# Minibinder variants against inosose dehydratase

The target is a bacterial inosose dehydratase.

Target sequence: MLKSNINSLNIGCAAWGWREVEIPEYFHWIANQGIRSVEVNAHPQAPKHLLHDGDDQAVSKIADWAKEAGVDIICIAGRNNFTLSDANELETEIKRVERFVDSAEKLGAKFVRLLSGDHRNDYILPDVFPLLHYAFNKIGDYAEEQGIQITIENHGGPTATGQRVARMMEGIKSPAVGINYDPANFLNQGTDPLMALRYILPWVNYSHWKDVQWVNGSPQFCAFGEGEIVWEPIIKELLNAGYQGYWVVEYEETSDVEQGTKESLNNLSQVLQKFAVV

Starting binder sequence: MFEEALVVFFDEDGEDVAAVVRSNVSKYTPEEVIDFAEKIAKSEGAAKMDVLFLDEDGNILLFVVVEDGEVEEKDEEEVSEDVREIARNHLQ

Nothing here is measured in a laboratory: all structures and outcomes are computed predictions.

## The second strand and the first helix

The first mutant carries F9L/R22K. Binder Phe9 grazes target Pro130, while binder Arg22 lies against target Ser85 and Ala87 and hydrogen-bonds to the Ser85 backbone. The pair appears to impair predicted binding. Leu9 makes no lasting contact, Lys22 only skims the target, and binder Ser23 and Phe36 lose contacts too. Lysine keeps the charge but may fit less well than arginine, though the loss of the Phe9 ring could also be responsible.

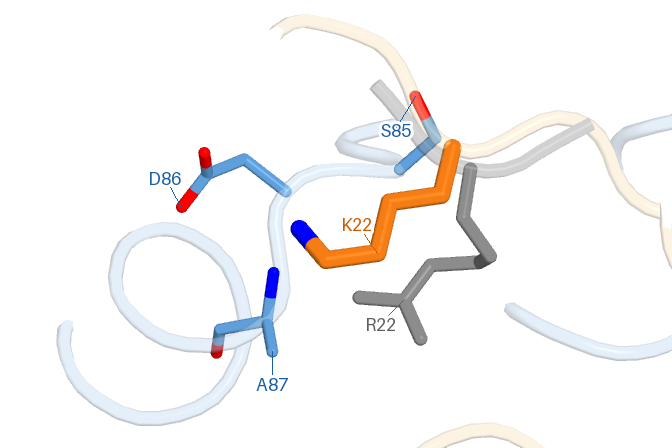
R22K beside target Ser85, Asp86 and Ala87, with the old side chain in gray, the new one in orange and target residues in blue. Only one of the repeated predictions is pictured each time, with dashes for its possible hydrogen bonds; the description keeps to bonds found in a majority of the models.

A19T/E44D alters binder Ala19, which brushes target Pro126, Asp127 and Pro130, and binder Glu44, which rests on target Pro130 and His133 and hydrogen-bonds to the histidine. In the model, these swaps seem strongly unfavorable to binding. Thr19 grazes only Asp127, and Asp44 keeps the hydrogen bond but loses the packing. Aspartate, a methylene shorter than glutamate, may be too short to do both.

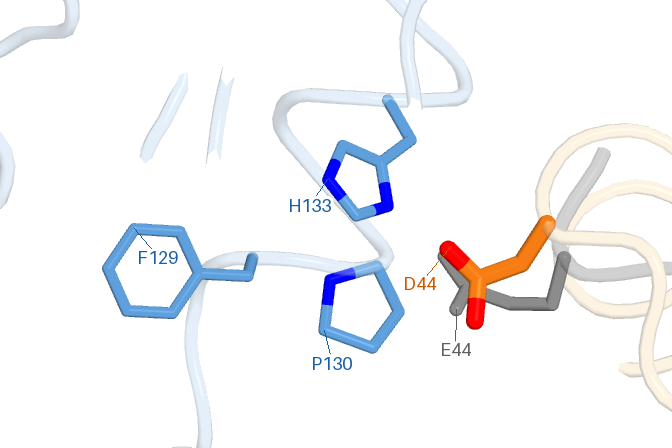
E44D beside target Phe129, Pro130 and His133.

R22K/E44F replaces the binder's arginine at target Ser85 and its glutamate at target His133. The combination is predicted to be highly unfavorable for binding. The binder cannot be placed reliably, so its new contacts are unknown, but a phenylalanine side chain cannot supply the glutamate's hydrogen bond.

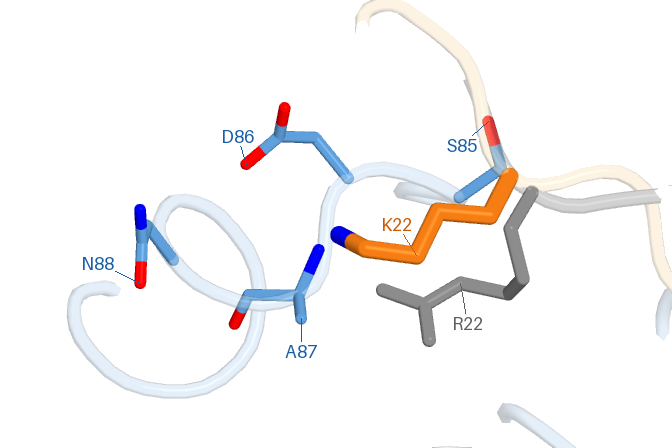
R22K beside target Ser85, Asp86, Ala87 and Asn88.

In N24D/F36Y, binder Asn24 starts in light contact with target Asp86 and Glu89, and binder Phe36 sits against target Ala87, Glu91 and Tyr134. Compared with the best design so far, still the start, this mutant is predicted to be a much poorer binder. No dependable complex emerges. Asp24 may be repelled by the target's acids, or the added hydroxyl of Tyr36 may lack room.

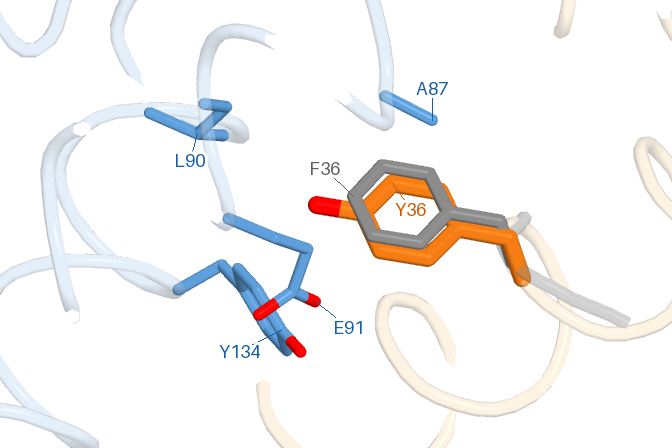
F36Y laid onto the earlier design's pose, near target Ala87, Leu90, Glu91 and Tyr134.

A19Y/E44T enlarges the binder's alanine near target Pro126 and shortens its glutamate on target Pro130 and His133. Much predicted affinity is lost as a result. The binding geometry is uncertain; the tyrosine could crowd the target loop, and threonine could fall short of the histidine.

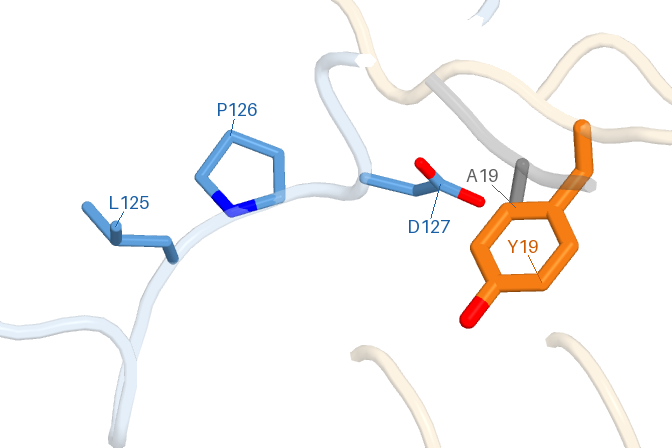
A19Y beside target Leu125, Pro126 and Asp127.

## The contacts around target Pro126 and His133

R22D/H90W reverses the charge of binder Arg22, at target Ser85 and Ala87, and enlarges binder His90, which just reaches target Pro126. These swaps appear to weaken modelled binding. Trp90 spreads over target Ile124, Leu125 and Pro126, and binder Lys39 gains a salt bridge to target Glu91. However, Asp22 makes only glancing contact, and binder Phe36 and Glu44 lose some packing. A carboxylate near target Asp86 may cost more than the added contacts return.

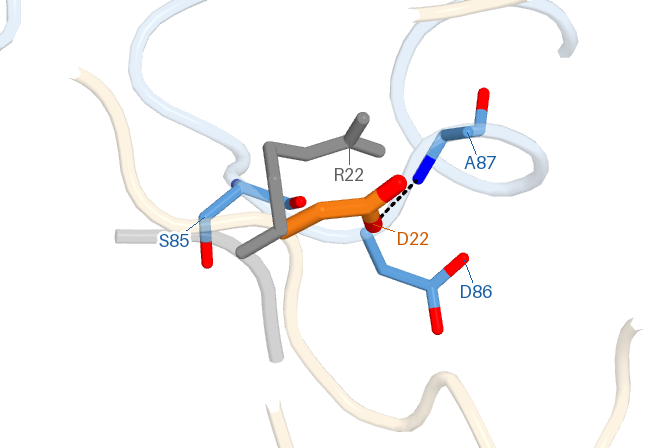
R22D beside target Ser85, Asp86 and Ala87.

A19L/N24T/E44H changes the binder's light contacts near target Pro126 and Asp86, along with its hydrogen-bond partner for target His133. The trio seems very unfavorable to predicted binding. With no trustworthy pose, contacts cannot explain the result, although replacing Glu44 is a feature shared with earlier large losses.

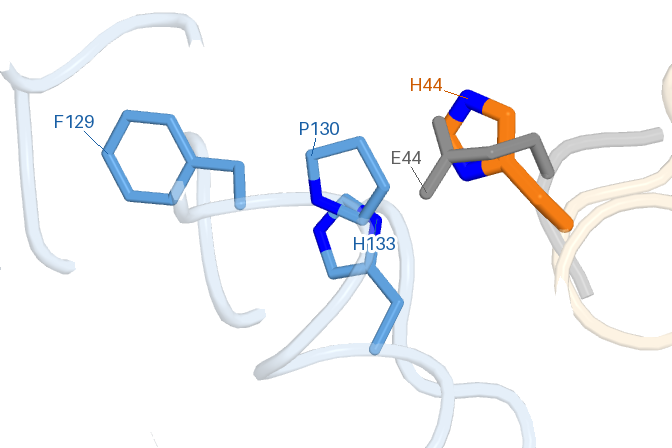
E44H beside target Phe129, Pro130 and His133.

E44L/I86K exchanges the same glutamate and binder Ile86, which has no persistent target contact in the starting design. The pair is computed to be strongly unfavorable for binding. Again the binder finds no well-defined position. Leucine offers packing without a side-chain hydrogen bond, which may be insufficient beside target His133, though Lys86 could contribute to the loss.

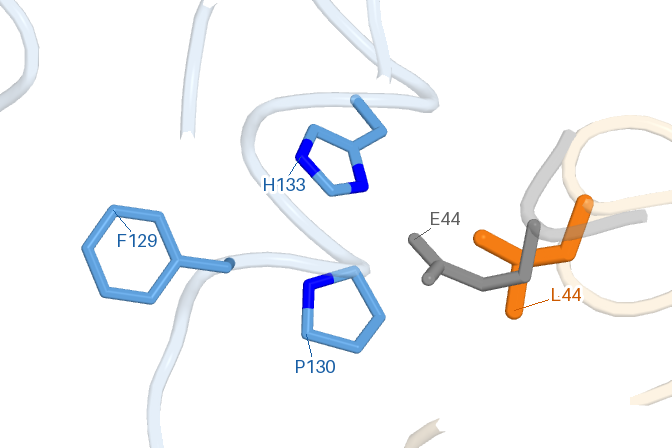
E44L beside target Phe129, Pro130 and His133.

K42D/E44Q reverses the charge of binder Lys42, which does not steadily touch the target, and turns the glutamate on target Pro130 and His133 into its amide. The result is predicted to be a poorer binder than the best design so far. Gln44 retains the hydrogen bond and the Pro130 contact but no longer packs against His133. Asp42 grazes target Lys173, and binder Ser43 loses its hydrogen bond to target Asn137. Glutamine may be only a partial substitute for glutamate, but the two swaps cannot be separated.

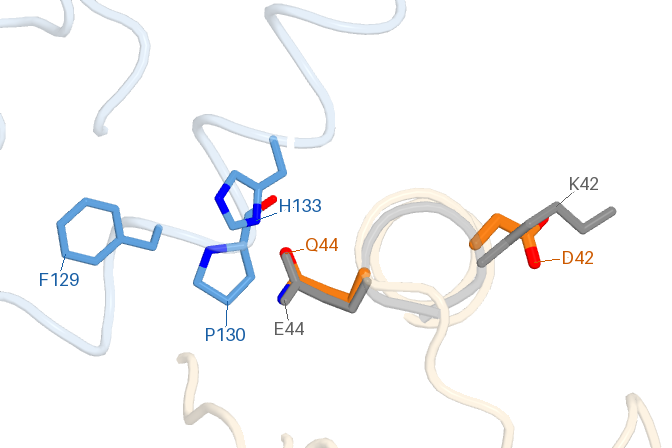
E44Q and K42D, with target Phe129, Pro130 and His133.

## The helix face over target Tyr134

I40L/I86R changes binder Ile40, which lies on target Pro130 and Tyr134, and the unengaged binder Ile86. Predicted affinity is essentially neither gained nor lost, and the swaps are not kept. Leu40 holds on to Tyr134 and trades Pro130 for target Leu131, while Arg86 finds no steady partner. Position 40 apparently accepts either aliphatic shape.

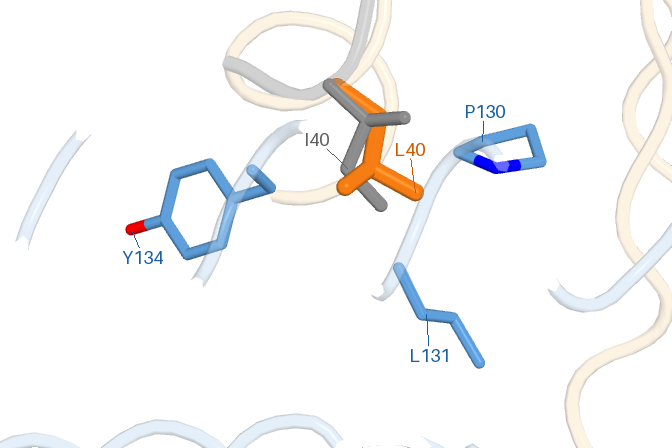
I40L beside target Pro130, Leu131 and Tyr134.

F36W/E44N/I86F replaces the binder's ring on target Ala87, Glu91 and Tyr134, its glutamate at target His133, and again Ile86. Together the swaps appear to impair computed binding. Trp36 touches Ala87 and Leu131 of the target but leaves Glu91 and Tyr134, and binder Ser23 and Tyr28 each lose hydrogen bonding. Asn44 packs against and hydrogen-bonds to target Pro130 and His133, and Phe86 remains unengaged. The larger ring may fit less well, or the missing charge at position 44 may matter.

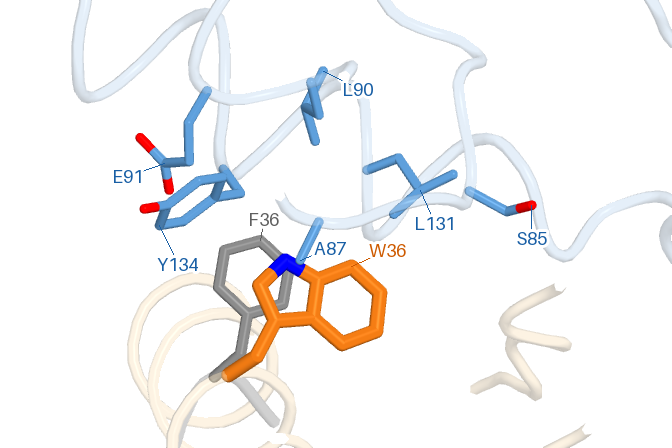
F36W among target Ala87, Leu90, Glu91, Leu131 and Tyr134.

I40L/S43Y pairs the swap over target Pro130 and Tyr134 with one at binder Ser43, which touches Tyr134 and hydrogen-bonds to target Asn137. In the model, this pair seems highly favorable to binding, and the mutant becomes the best design so far. Leu40 again meets target Leu131 and Tyr134, while Tyr43 lies across Tyr134 and Asn137. Since I40L made little difference alongside I86R, the tyrosine is the likelier cause. Its broad ring may cover enough of the target helix to outweigh the serine's hydrogen bond.

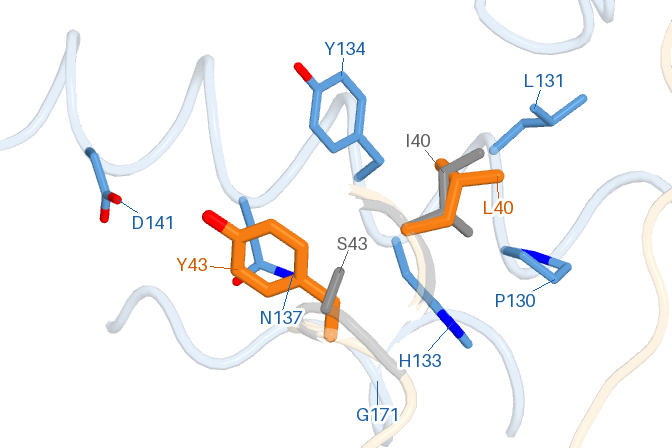
S43Y and I40L, with target residues including Pro130, Leu131, Tyr134 and Asn137.

On this new background, V21F/F36Y/K39T changes binder Val21, which brushes target Asp127, and binder Phe36 and Lys39, which both lean on target Tyr134. The mutant is predicted to bind far more poorly than the best design so far. It has no reliable pose to interpret. Both mutants containing F36Y fare badly, which casts suspicion on the hydroxyl without isolating it.

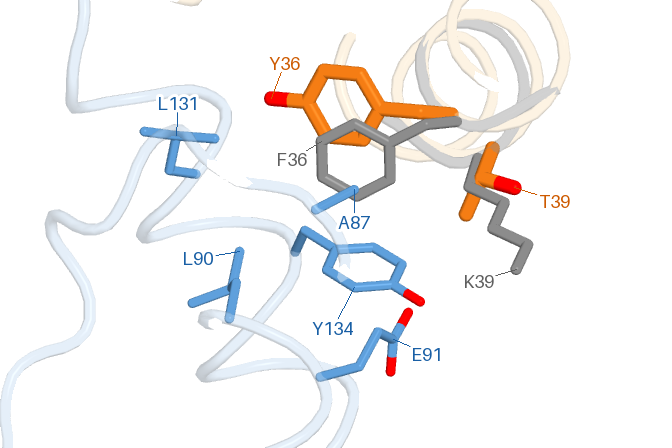
F36Y and K39T laid onto the earlier design's pose, near target Ala87, Glu91, Leu131 and Tyr134.

## The target loop at Ser85 and Asp86

R22L/N24S/K39E alters binder Arg22, by now only grazing target Ser85, binder Asn24, lightly touching target Asp86, and binder Lys39, on target Tyr134. Considerable predicted affinity is gained, and all three swaps are carried forward with I40L/S43Y. Leu22 skims target Ser85 and Leu131, Ser24 settles against Asp86, and Glu39 stays on Tyr134. Elsewhere, binder Leu6 and Ala19 gain packing on target Pro126, Ala19 also reaches target Leu125, and binder Leu40 leaves Leu131. The smaller side chains at 22 and 24 may let the strands seat more closely, but no single swap can take the credit.

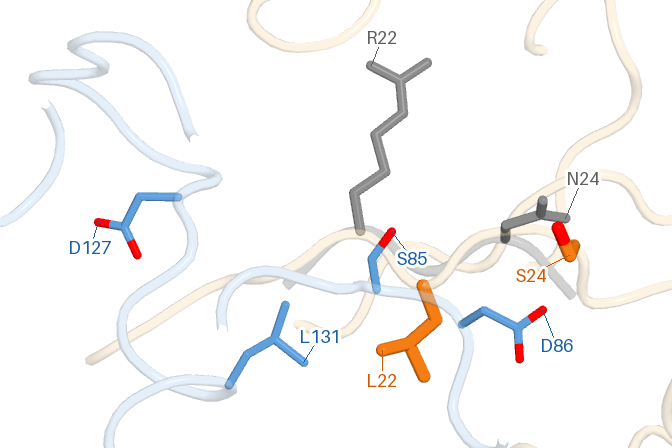
R22L and N24S, with target Ser85, Asp86, Asp127 and Leu131.

A5L/S23F/Y28R changes binder Ala5, which has no stable target contact, and two hydroxyl-bearing residues. Binder Ser23 hydrogen-bonds to target Ser85 and the Asp86 backbone, and binder Tyr28 to target Asp86 and the Asn88 backbone. The swaps appear to impair predicted binding severely. Phe23 keeps its backbone pairing and packing with Ser85 but loses the other hydrogen bonds, and Arg28 bonds only to Asn88. Binder Lys27 loses its salt bridge to Asp86, although Ser24 gains a hydrogen bond there. Disruption of this polar network is the probable cause.

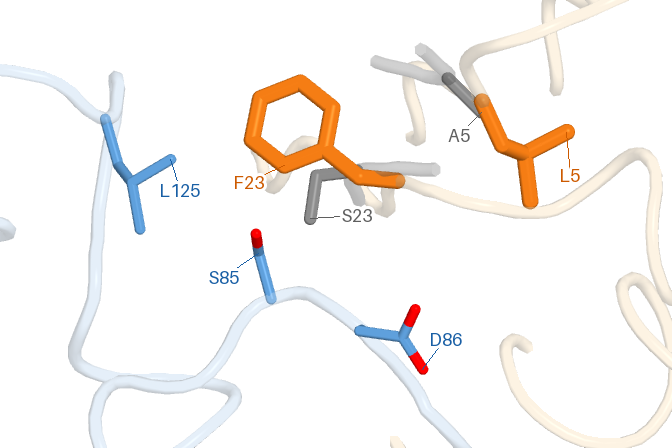
S23F and A5L, with target Ser85, Asp86 and Leu125.

K27L/F36V/H90F replaces the binder's lysine paired with target Asp86, its ring on target Ala87 and Tyr134, and its histidine on target Pro126. Placed in the best design so far, the set seems very unfavorable to modelled binding. No credible pose results. Leucine cannot form the salt bridge and valine covers less surface than phenylalanine, so either could contribute.

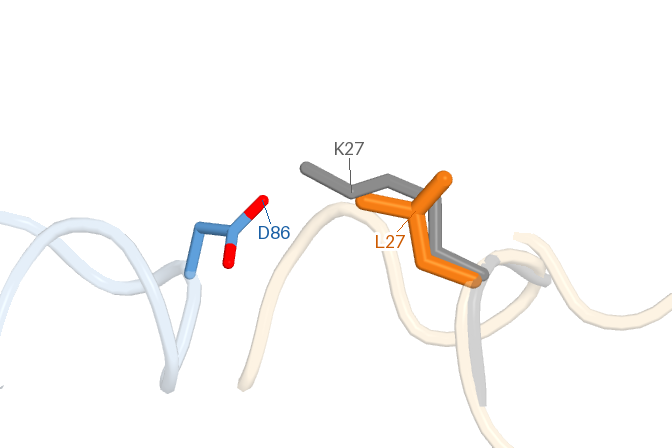
K27L laid onto the earlier design's pose, beside target Asp86.

## The interface as a whole

The best design overall carries R22L/N24S/K39E/I40L/S43Y. Its interface is modelled with confidence, and it is predicted to bind far better than the start.

Final binder sequence: MFEEALVVFFDEDGEDVAAVVLSSVSKYTPEEVIDFAEELAKYEGAAKMDVLFLDEDGNILLFVVVEDGEVEEKDEEEVSEDVREIARNHLQ

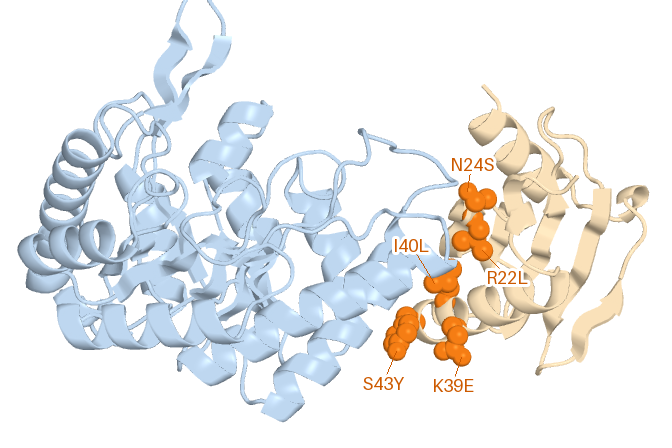
The whole final complex, with the target in pale blue, the binder in pale orange and side chains that differ from the start as orange spheres.

The predictions favor a binder that covers target Tyr134 with aromatic and aliphatic side chains: phenylalanine at 36, leucine or isoleucine at 40, and tyrosine at 43, which also reaches target Asn137. Beside them, they favor glutamate at 44, packed against target Pro130 and His133 and hydrogen-bonded to the histidine.

Along target Ser85 to Asn88, the preferred partners are polar: binder Ser23 and Tyr28 for hydrogen bonds, Lys27 for the salt bridge, and a small Ser24. Position 22 need not be charged, since leucine serves there in company with Ser24 and Glu39. The mostly nonpolar target stretch from Ile124 to Leu131 is covered by binder Leu6, Phe9, Ala19, Val20 and Val21 on the strands, and by Ile86, Asn89 and His90 on the second helix.

The predictions argue against replacing binder Glu44 or Phe36, enlarging Ala19, placing aspartate near target Asp86, or stripping away that residue's polar partners. Each of these cautions rests on mutants with several swaps, and the evidence is most consistent for Glu44 and Phe36.